Antibody Fv variants against ArsR1

The target is the arsenic resistance transcriptional regulator ArsR1 from Fundidesulfovibrio.

Target sequence: MKSFPSLFKALSDETRLRIVHLLADGELCVCDLTHALEMPQSTISRHLAHLKNAGLVSDRRHKTWAFYRLADDAPPLAREIVDTLTRHMKTVEPARKDLAALGKYRCCPDRNCEQPPKRGGRS

Starting Fv, with each chain numbered sequentially: VH: EVKLVESEGGLVQPGSSMKFSCTASGFFFHKATMAWVRQVPGKGLEWVANINSDGDETDYLDSLKSRFIISRDNAKNILYLQMSSLKSEDTATYYCARRHVFGYFDYWGQGTTLTVSS VL: DIVMTQSQKFMSTSVGDRVSVTCKASQNIDYRLAWYQQKPGQSPKALIYSALILASGVPDRFTGSGSGTDFTLTINNVQSEDLAYFCQQDYSLPLTFGGGTKLEIK

A model of the two together, with the target as the first chain:
């Protein structure tokens, strides 16, 4: 039971719901998410940290790129909630727009994608 | 754990029809673009068809589009390939695959073999 | 249709070697290329996508390079199980694969 409040807190934000929706189709780099959601990289990285701390996403690095995916070891409740959310989000206009934007542009490797900004950093 | 399990293959005569199914688990099937890719003896890998997440947009290899139909059942998490008017050149191992938004196939089934022989 | 050419159908090598597998596209495809490994009796496994990006869970002894029309998969420290490699473009439909390169381990 200890992680249930953290799970619901992590999902109680529009930006984090949109991130989870995009990651449901497979891993993406941080730059891809910033492009699709039209938000600063620092904002996206903060929300990804929130999702990671709740056990919803995991990360990996390749060269200078940070990639995120839905966590393979997420609890069954978390996976069922995400499945339900993404089914209802399919018909919501922001979610449709996010997927369309993602499909039109690949940030990595087409751009010089950098690591997510650290606390106080710019890149 | 992502799993893609194709239905049993078979030996059929030219002109026959056959339908493959692929049962998916371990990911949100209703969100995924799915595909069939076949491995033809002597010719290697050949993309057959794509289907988008909702099932309302499909793409086919031109030479196959009159005979092959890709479809999906998102309630059951099953991908299908209906094949008609089969020819000897359709002999191949058929793979169910998930297509990442960046165009590569990140998960593949174990494959199922179709043999079309007179 | 975009033709993907792997001019080396067979390559002889030894465990521990460094080898390079090449793939040429018939037109500019930017970075829209993937590499797959296939072991006997198994389905293909993605190694590299977008020409340069190592797929999750793949050992870093695999490296992708190139863009445009000329692409290379470099395999460091070849293992006895390293058998066949295919490239694939995702620039346009139909999606097309190279003919494959099979490693023969001495």
């Amino acid at each position: 039971m200890k992680s249930f409040p953290s799970l619901f807190k992590a999902l109680s934000d529009e930006t984090r719901l949109r991130i989870v929706h995009l990651l449901a189709d497979g891993e993406l780099c941080v730059c891809d998410l910033t492009h699709a959601l039209e938000m600063p990289q620092s904002t996206i990285s903060r929300h990804l940290a929130h999702l990671k701390n709740a056990g919803l996403v995991s990360d990996r690095r390749h060269k200078t790129w940070a990639f995120y995916r839905l966590a393979d070891d997420a609890p069954p409740l978390a996976r069922e909630i995400v499945d339900t959310l993404t089914r209802h989000m399919k018909t919501v206009e922001p979610a449709r727009k996010d997927l369309a934007a993602l499909g039109k542009y690949r940030c990595c490797p087409d751009r010089n994608c950098e690591q997510p900004p650290k606390r106080g950093g710019r890149s | 754990e992502v799993k893609l399990v194709e239905s049993e293959g078979g030996l059929v005569q030219p002109g026959s029809s056959m339908k493959f199914s692929c049962t998916a688990s371990g990911f949100f099937f209703h969100k995924a673009t799915m595909a069939w890719v076949r491995q033809v003896p002597g010719k290697g890998l050949e993309w057959v068809a794509n289907i988008n997440s909702d099932g309302d947009e499909t793409d086919y290899l031109d030479s196959l589009k009159s005979r092959f139909i890709i479809s999906r059942d998102n309630a059951k998490n099953i991908l299908y390939l209906q094949m008609s008017s089969l020819k000897s050149e359709d002999t191949a191992t058929y793979y169910c695959a998930r297509r990442h938004v960046f165009g590569y196939f990140d998960y593949w089934g174990q494959g199922t073999t179709l043999t079309v022989s007179s | 249709d975009i033709v993907m050419t792997q001019s080396q159908k067979f390559m002889s090598t030894s465990v521990g070697d460094r080898v390079s597998v090449t793939c040429k596209a018939s037109q500019n495809i930017d970075y829209r290329l993937a590499w797959y490994q296939q072991k006997p009796g198994q389905s293909p496994k993605a190694l590299i996508y977008s020409a340069l990006i190592l797929a999750s869970g793949v050992p870093d002894r695999f490296t992708g390079s190139g863009s445009g029309t000329d692409f290379t998969l470099t395999i460091n420290n070849v293992q006895s199980e390293d058998l066949a490699y295919f490239c694939q473009q995702d620039y346009s439909l139909p999606l097309t694969f190279g003919g494959g390169t099979k490693l023969e381990i001495k």

All structures and changes in binding described here are computational predictions, and none has been confirmed by measurement.

1. Heavy-chain F102H edits a CDR-H3 phenylalanine that rests against the target's L28, D32 and R106 and hydrogen-bonds to R106 through its backbone. The edit is computed to be favorable, and this variant becomes the working design. The histidine gives up L28, keeps the other contacts and adds a hydrogen bond to D32. A polar ring probably suits this spot between charged side chains better than phenylalanine does. The gain comes even though light-chain Y49, S50 and I53 lose contacts with the target's E27, P109 and C108, respectively.

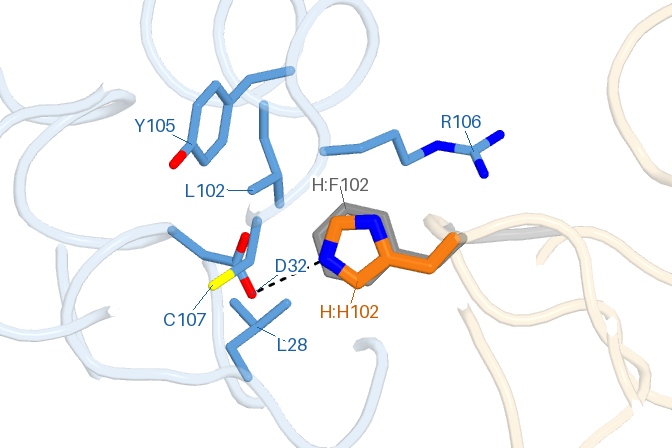
Heavy-chain F102H, with the old side chain in gray, the new one in orange and target residues, including L28, D32 and R106, in blue. The close-ups each come from a single predicted structure, whose polar contacts are dashed; the text goes by what most predictions agree on, which may be fewer bonds.

2. Heavy-chain K31M replaces a CDR-H1 lysine that hydrogen-bonds to the target's H21, forms a salt bridge with D25 and lies against A24 and T86. The change is computed to be favorable and is carried forward. Methionine loses the polar bonds but stays against H21, A24 and T86 and also reaches the target's K90 and L99, while heavy-chain H30 draws back somewhat from T86. The likely reason is that this helical surface rewards a flexible nonpolar side chain, which avoids the cost of partly burying a charge near K90.

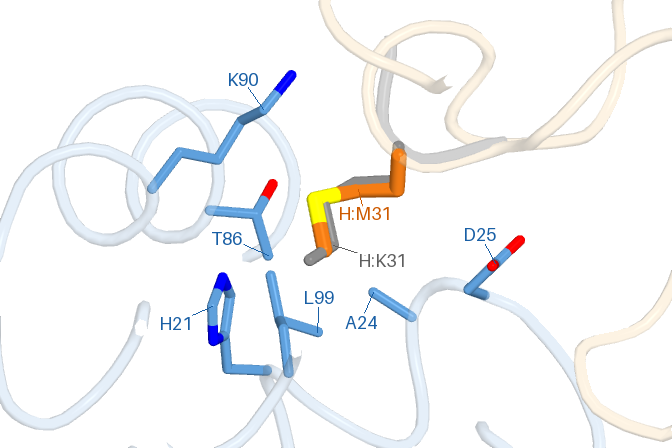
Heavy-chain K31M among target residues H21, A24, D25, T86, K90 and L99.

3. This variant combines heavy-chain V101L with light-chain Y31F. The CDR-H3 valine touches the target's L102, and the CDR-L1 tyrosine lies against the target's P109 and D110, with a hydrogen bond to D110. Together the edits are computed to be unfavorable, so neither is kept. The leucine contacts G103 as well as L102, and the phenylalanine keeps the tyrosine's packing without its hydrogen bond. Crowding by the larger leucine or loss of the hydroxyl could be responsible, but the variant does not separate them.

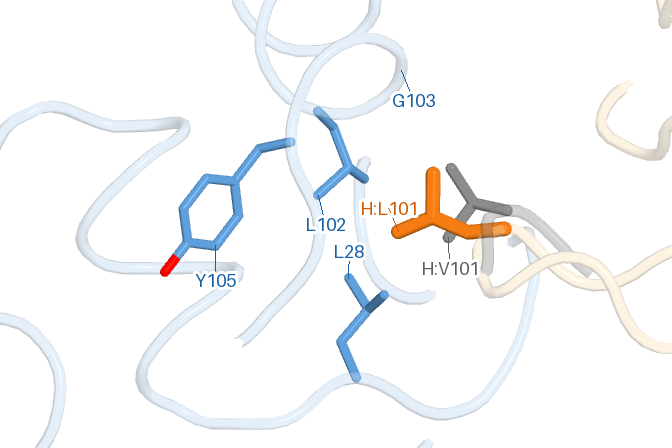
Heavy-chain V101L near target residues L28, L102, G103 and Y105.

4. Light-chain Y31Q, made alone, replaces the same tyrosine that lies against the target's P109 and bonds to D110. The computed effect is neutral, and the working design is unchanged. Glutamine only grazes D110, while heavy-chain M31 picks up a contact with the target's D25. Neither the ring nor its hydrogen bond seems essential here. That shifts suspicion in variant 3 toward heavy-chain V101L, without proving it.

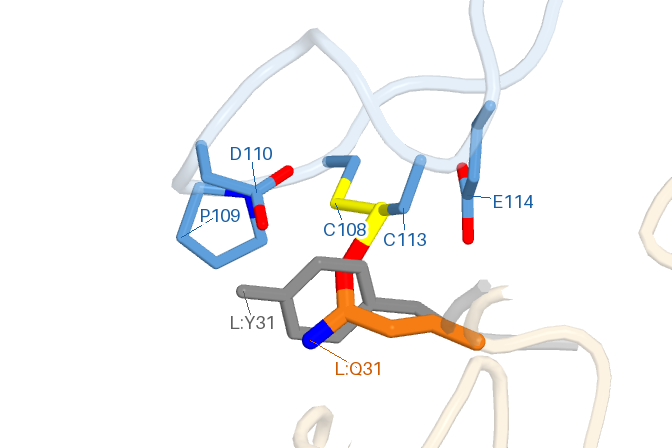
Light-chain Y31Q beside the target loop containing C108, P109, D110 and C113.

5. Heavy-chain Y107T is paired with light-chain L54Q. The CDR-H3 tyrosine just brushes the target's R69, while the CDR-L2 leucine leans on the target's H62 and uses its backbone to hydrogen-bond to R60. The pair is computed to make no real difference and is set aside. Threonine makes no lasting contact with the target. Glutamine keeps the leucine's contacts and adds a backbone bond to H62, which light-chain I53 now touches too. Backbone bonds need no particular side chain, which may explain the tolerance at light-chain position 54.

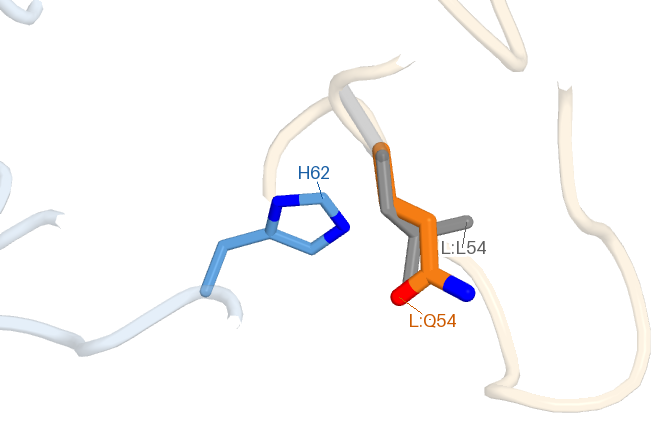
Light-chain L54Q next to target residue H62.

6. Heavy-chain F28Y adds a hydroxyl to a CDR-H1 ring nestled among the target's A24, L70, V82 and D83. This variant is computed to be neutral and is not adopted. Tyrosine touches the same residues and forms no new hydrogen bond. The ring probably does the work in this largely nonpolar patch, with the hydroxyl accommodated but unused.

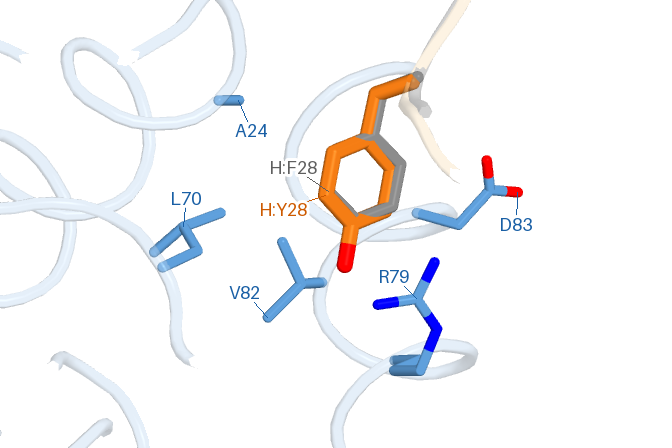
Heavy-chain F28Y with target residues A24, L70, R79, V82 and D83.

7. Heavy-chain R98G removes an arginine at the base of CDR-H3 that has only a glancing contact with the target's G26. Predicted binding stays about level, and the working design keeps its arginine. Glycine has no persistent target contact. Elsewhere, heavy-chain H30 settles against the target's T86 and light-chain L52 makes a backbone hydrogen bond to the target's H62. The arginine appears to contribute little directly to the interface.

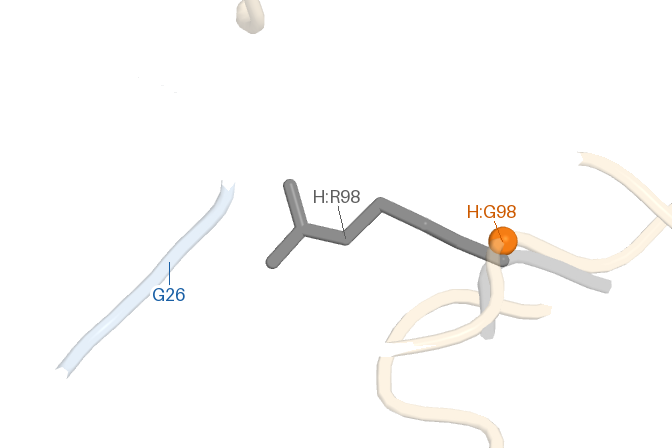
Heavy-chain R98G near target residue G26.

8. Light-chain S56T alters a CDR-L2 serine that sits against the target's R60 and hydrogen-bonds to R69. The edit is computed to be neither favorable nor unfavorable, so the serine stays. Threonine remains against R60 and bonds to E27 and R60 instead of R69. This looks like an even exchange, on a charged surface that offers a small hydroxyl side chain several partners.

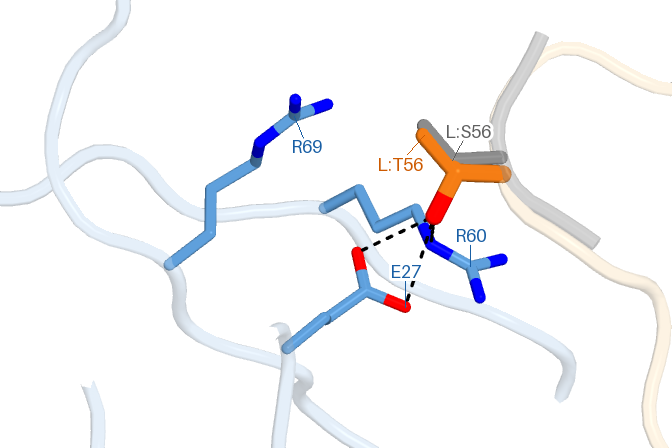
Light-chain S56T with target residues E27, R60 and R69.

9. Heavy-chain R99K comes together with light-chain L52F. The CDR-H3 arginine has no consistent contact with the target, and the CDR-L2 leucine touches the target's P109. The combination is computed to be favorable, and both edits enter the working design. The lysine hydrogen-bonds to the backbone of the target's terminal S123. The phenylalanine lies against W65, C108 and P109 and makes a backbone bond to H62, while light-chain Y31 also gains contact with the target's C108. A larger ring plausibly fills the nonpolar space between the target's strand and loop, but the benefit cannot be assigned to either edit alone.

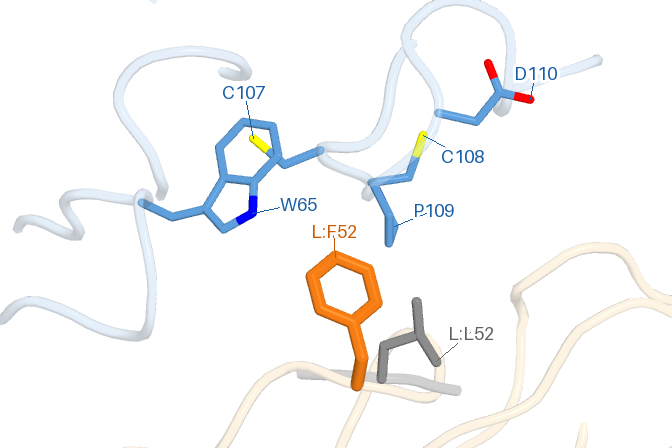
Light-chain L52F with target residues W65, C107, C108, P109 and D110.

10. Light-chain L93P changes a CDR-L3 leucine that rests on the target's S123. The result is computed to be neutral, and the edit is dropped. Proline holds no contact with the target. The leucine's contact with the end of this probably mobile tail seems to be worth little.

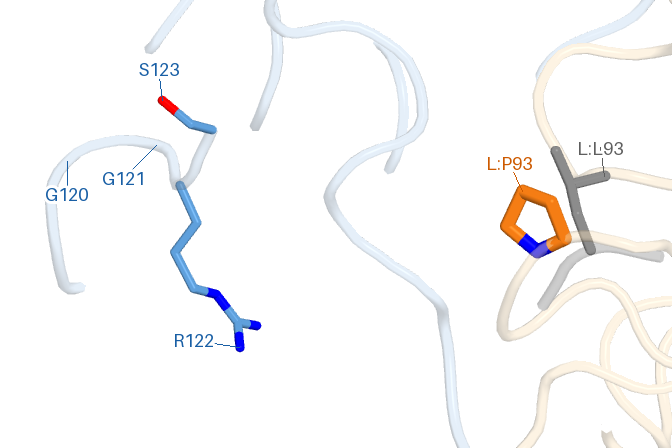
Light-chain L93P beside target residues G120, G121, R122 and S123.

11. Heavy-chain T58V edits a CDR-H2 threonine that has no regular partner on the target. No appreciable change in binding is computed, and the working design stands. Valine, similar in shape but nonpolar, comes just within reach of the target's R122. The position is probably too peripheral for the exchange to matter.

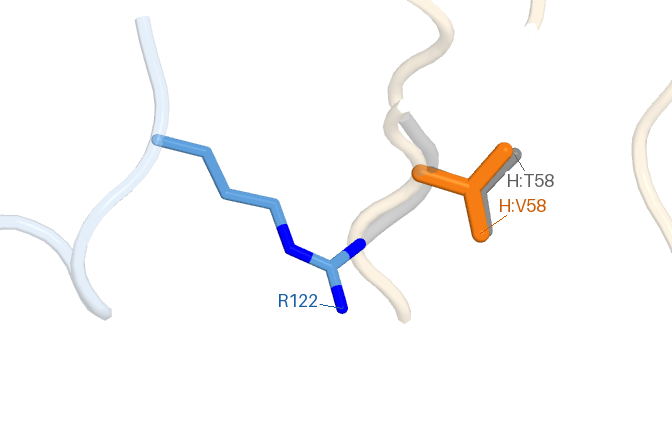
Heavy-chain T58V near target residue R122.

12. This variant carries heavy-chain D54P and light-chain Y31K. The CDR-H2 aspartate forms a salt bridge with the target's K90, and the tyrosine now lies against the target's C108, P109 and C113. The pair is computed to be unfavorable and is discarded. Proline loses the salt bridge, and lysine keeps only C108. Heavy-chain H30 also rearranges, trading its hydrogen bond to the target's R87 for bonds to D83 and K90. Because glutamine was tolerated at light-chain position 31 in an earlier working design, the lost salt bridge is a reasonable suspect. Proline's backbone constraint or lysine's charge could also contribute.

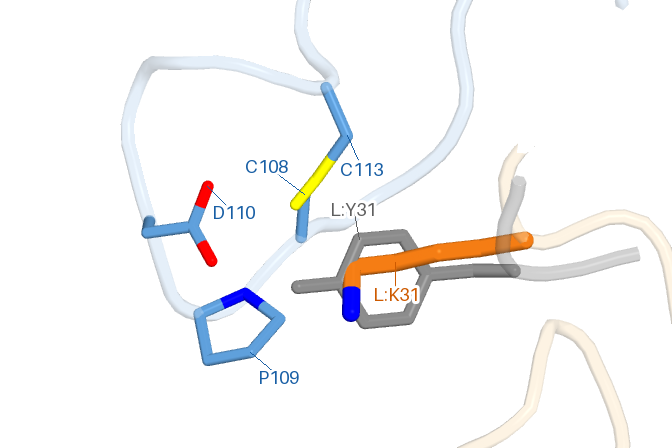
Light-chain Y31K with target residues C108, P109, D110 and C113.

13. Heavy-chain H30Y is made along with light-chain D30W. The CDR-H1 histidine hydrogen-bonds to the target's T86 and R87, leans on R87 and bonds to K90 through its backbone, whereas the CDR-L1 aspartate has no stable target contact. These edits are computed to be unfavorable, leaving the working design as it is. The tyrosine bonds to D83 and T86 and lies along T86, R87 and K90, but the hydrogen bonds to R87 and K90 are gone. The tryptophan reaches the target's P116. The contacts do not clearly explain the decline, though either bulky ring might fit poorly or leave nonpolar surface exposed.

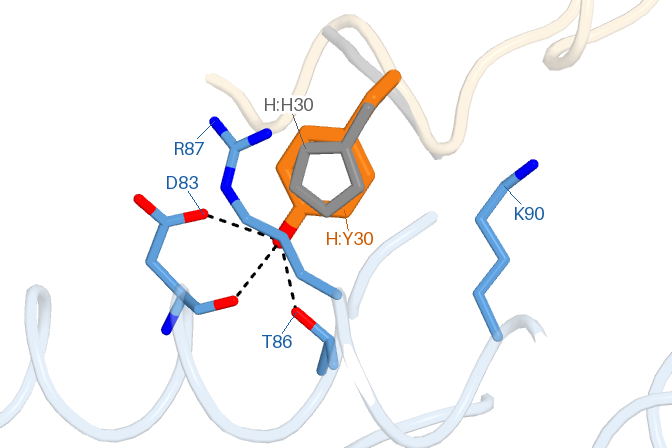
Heavy-chain H30Y with target residues D83, T86, R87 and K90.

14. Light-chain L93V shortens the leucine that touches the target's S123. Its computed effect is negligible, and the leucine is retained. Valine only skims the target's R119, and light-chain Y31 loses its contact with the target's C108. As with proline, giving up the S123 contact appears to cost little.

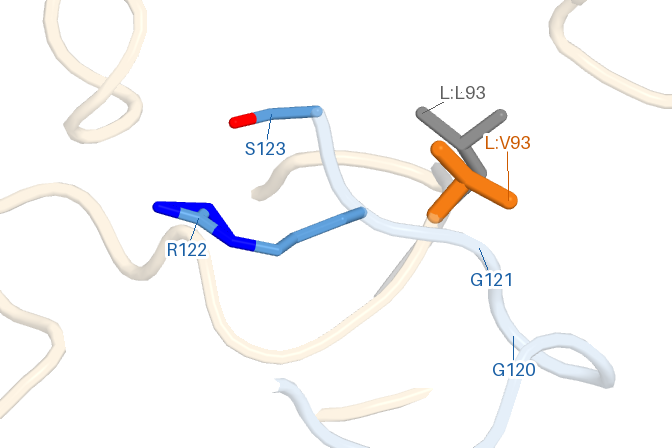
Light-chain L93V beside target residues G120, G121, R122 and S123.

15. Light-chain Y91E replaces a CDR-L3 tyrosine in faint contact with the target's P116 and S123. This edit is computed to be neutral and is not taken up. Glutamate lightly touches R122 without forming a salt bridge, and light-chain Y31 gains contact with the target's D110. An acid near the basic tail probably gains little unless it holds a definite partner.

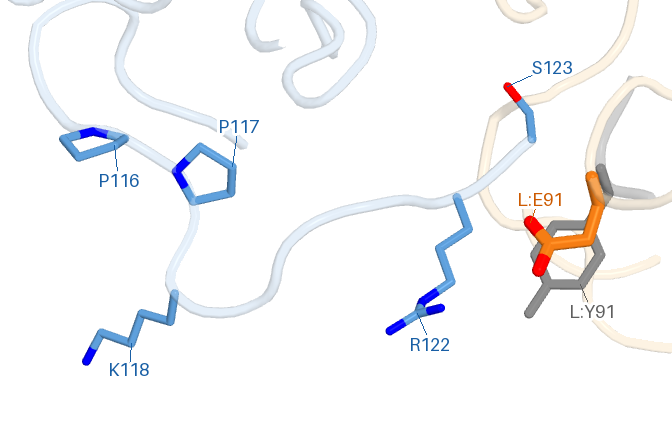
Light-chain Y91E with target residues P116, P117, K118, R122 and S123.

The best design overall is variant 9, which carries heavy-chain K31M, R99K and F102H and light-chain L52F. Its predicted binding is far better than that of the starting Fv, and its interface is modelled with confidence.

Final sequence: VH: EVKLVESEGGLVQPGSSMKFSCTASGFFFHMATMAWVRQVPGKGLEWVANINSDGDETDYLDSLKSRFIISRDNAKNILYLQMSSLKSEDTATYYCARKHVHGYFDYWGQGTTLTVSS VL: DIVMTQSQKFMSTSVGDRVSVTCKASQNIDYRLAWYQQKPGQSPKALIYSAFILASGVPDRFTGSGSGTDFTLTINNVQSEDLAYFCQQDYSLPLTFGGGTKLEIK

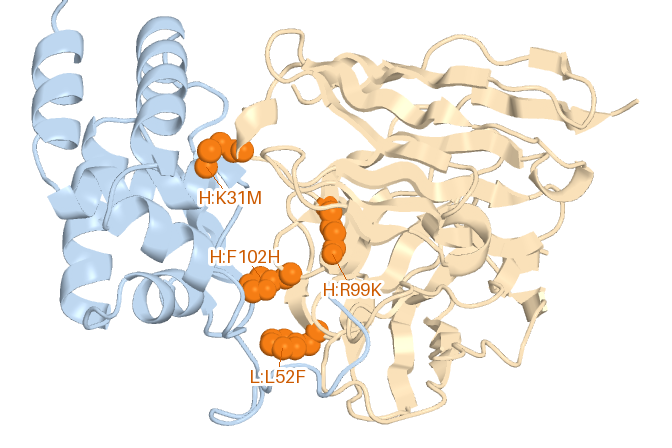
The whole final complex, with the target in pale blue, the binder in pale orange and the side chains that differ from the start as orange spheres.

Against ArsR1, the predictions favor a CDR-H1 that covers the target's helical face with nonpolar side chains. This means an aromatic ring at heavy-chain 28, against the target's A24, L70, V82 and D83, and methionine rather than lysine at heavy-chain 31, between the target's H21, T86 and L99. Heavy-chain H30 and D54 supply the neighboring polar bonds to the target's T86, R87 and K90. In CDR-H3, histidine is preferred to phenylalanine at heavy-chain 102, between the target's D32 and R106, and light-chain D90, which was never edited, also pairs with R106. Light-chain F52, against the target's W65, C108 and P109, and heavy-chain K99 are favored as a pair.

The combinations to avoid, according to the predictions, are heavy-chain V101L with light-chain Y31F, heavy-chain D54P with light-chain Y31K, and heavy-chain H30Y with light-chain D30W. The cautious choice is therefore to keep heavy-chain 101 small, heavy-chain 54 acidic and bulky rings out of position 30 on both chains. Edits at light-chain 91 and 93 and heavy-chain 58, which only skirt the target's tail, bring no computed gain.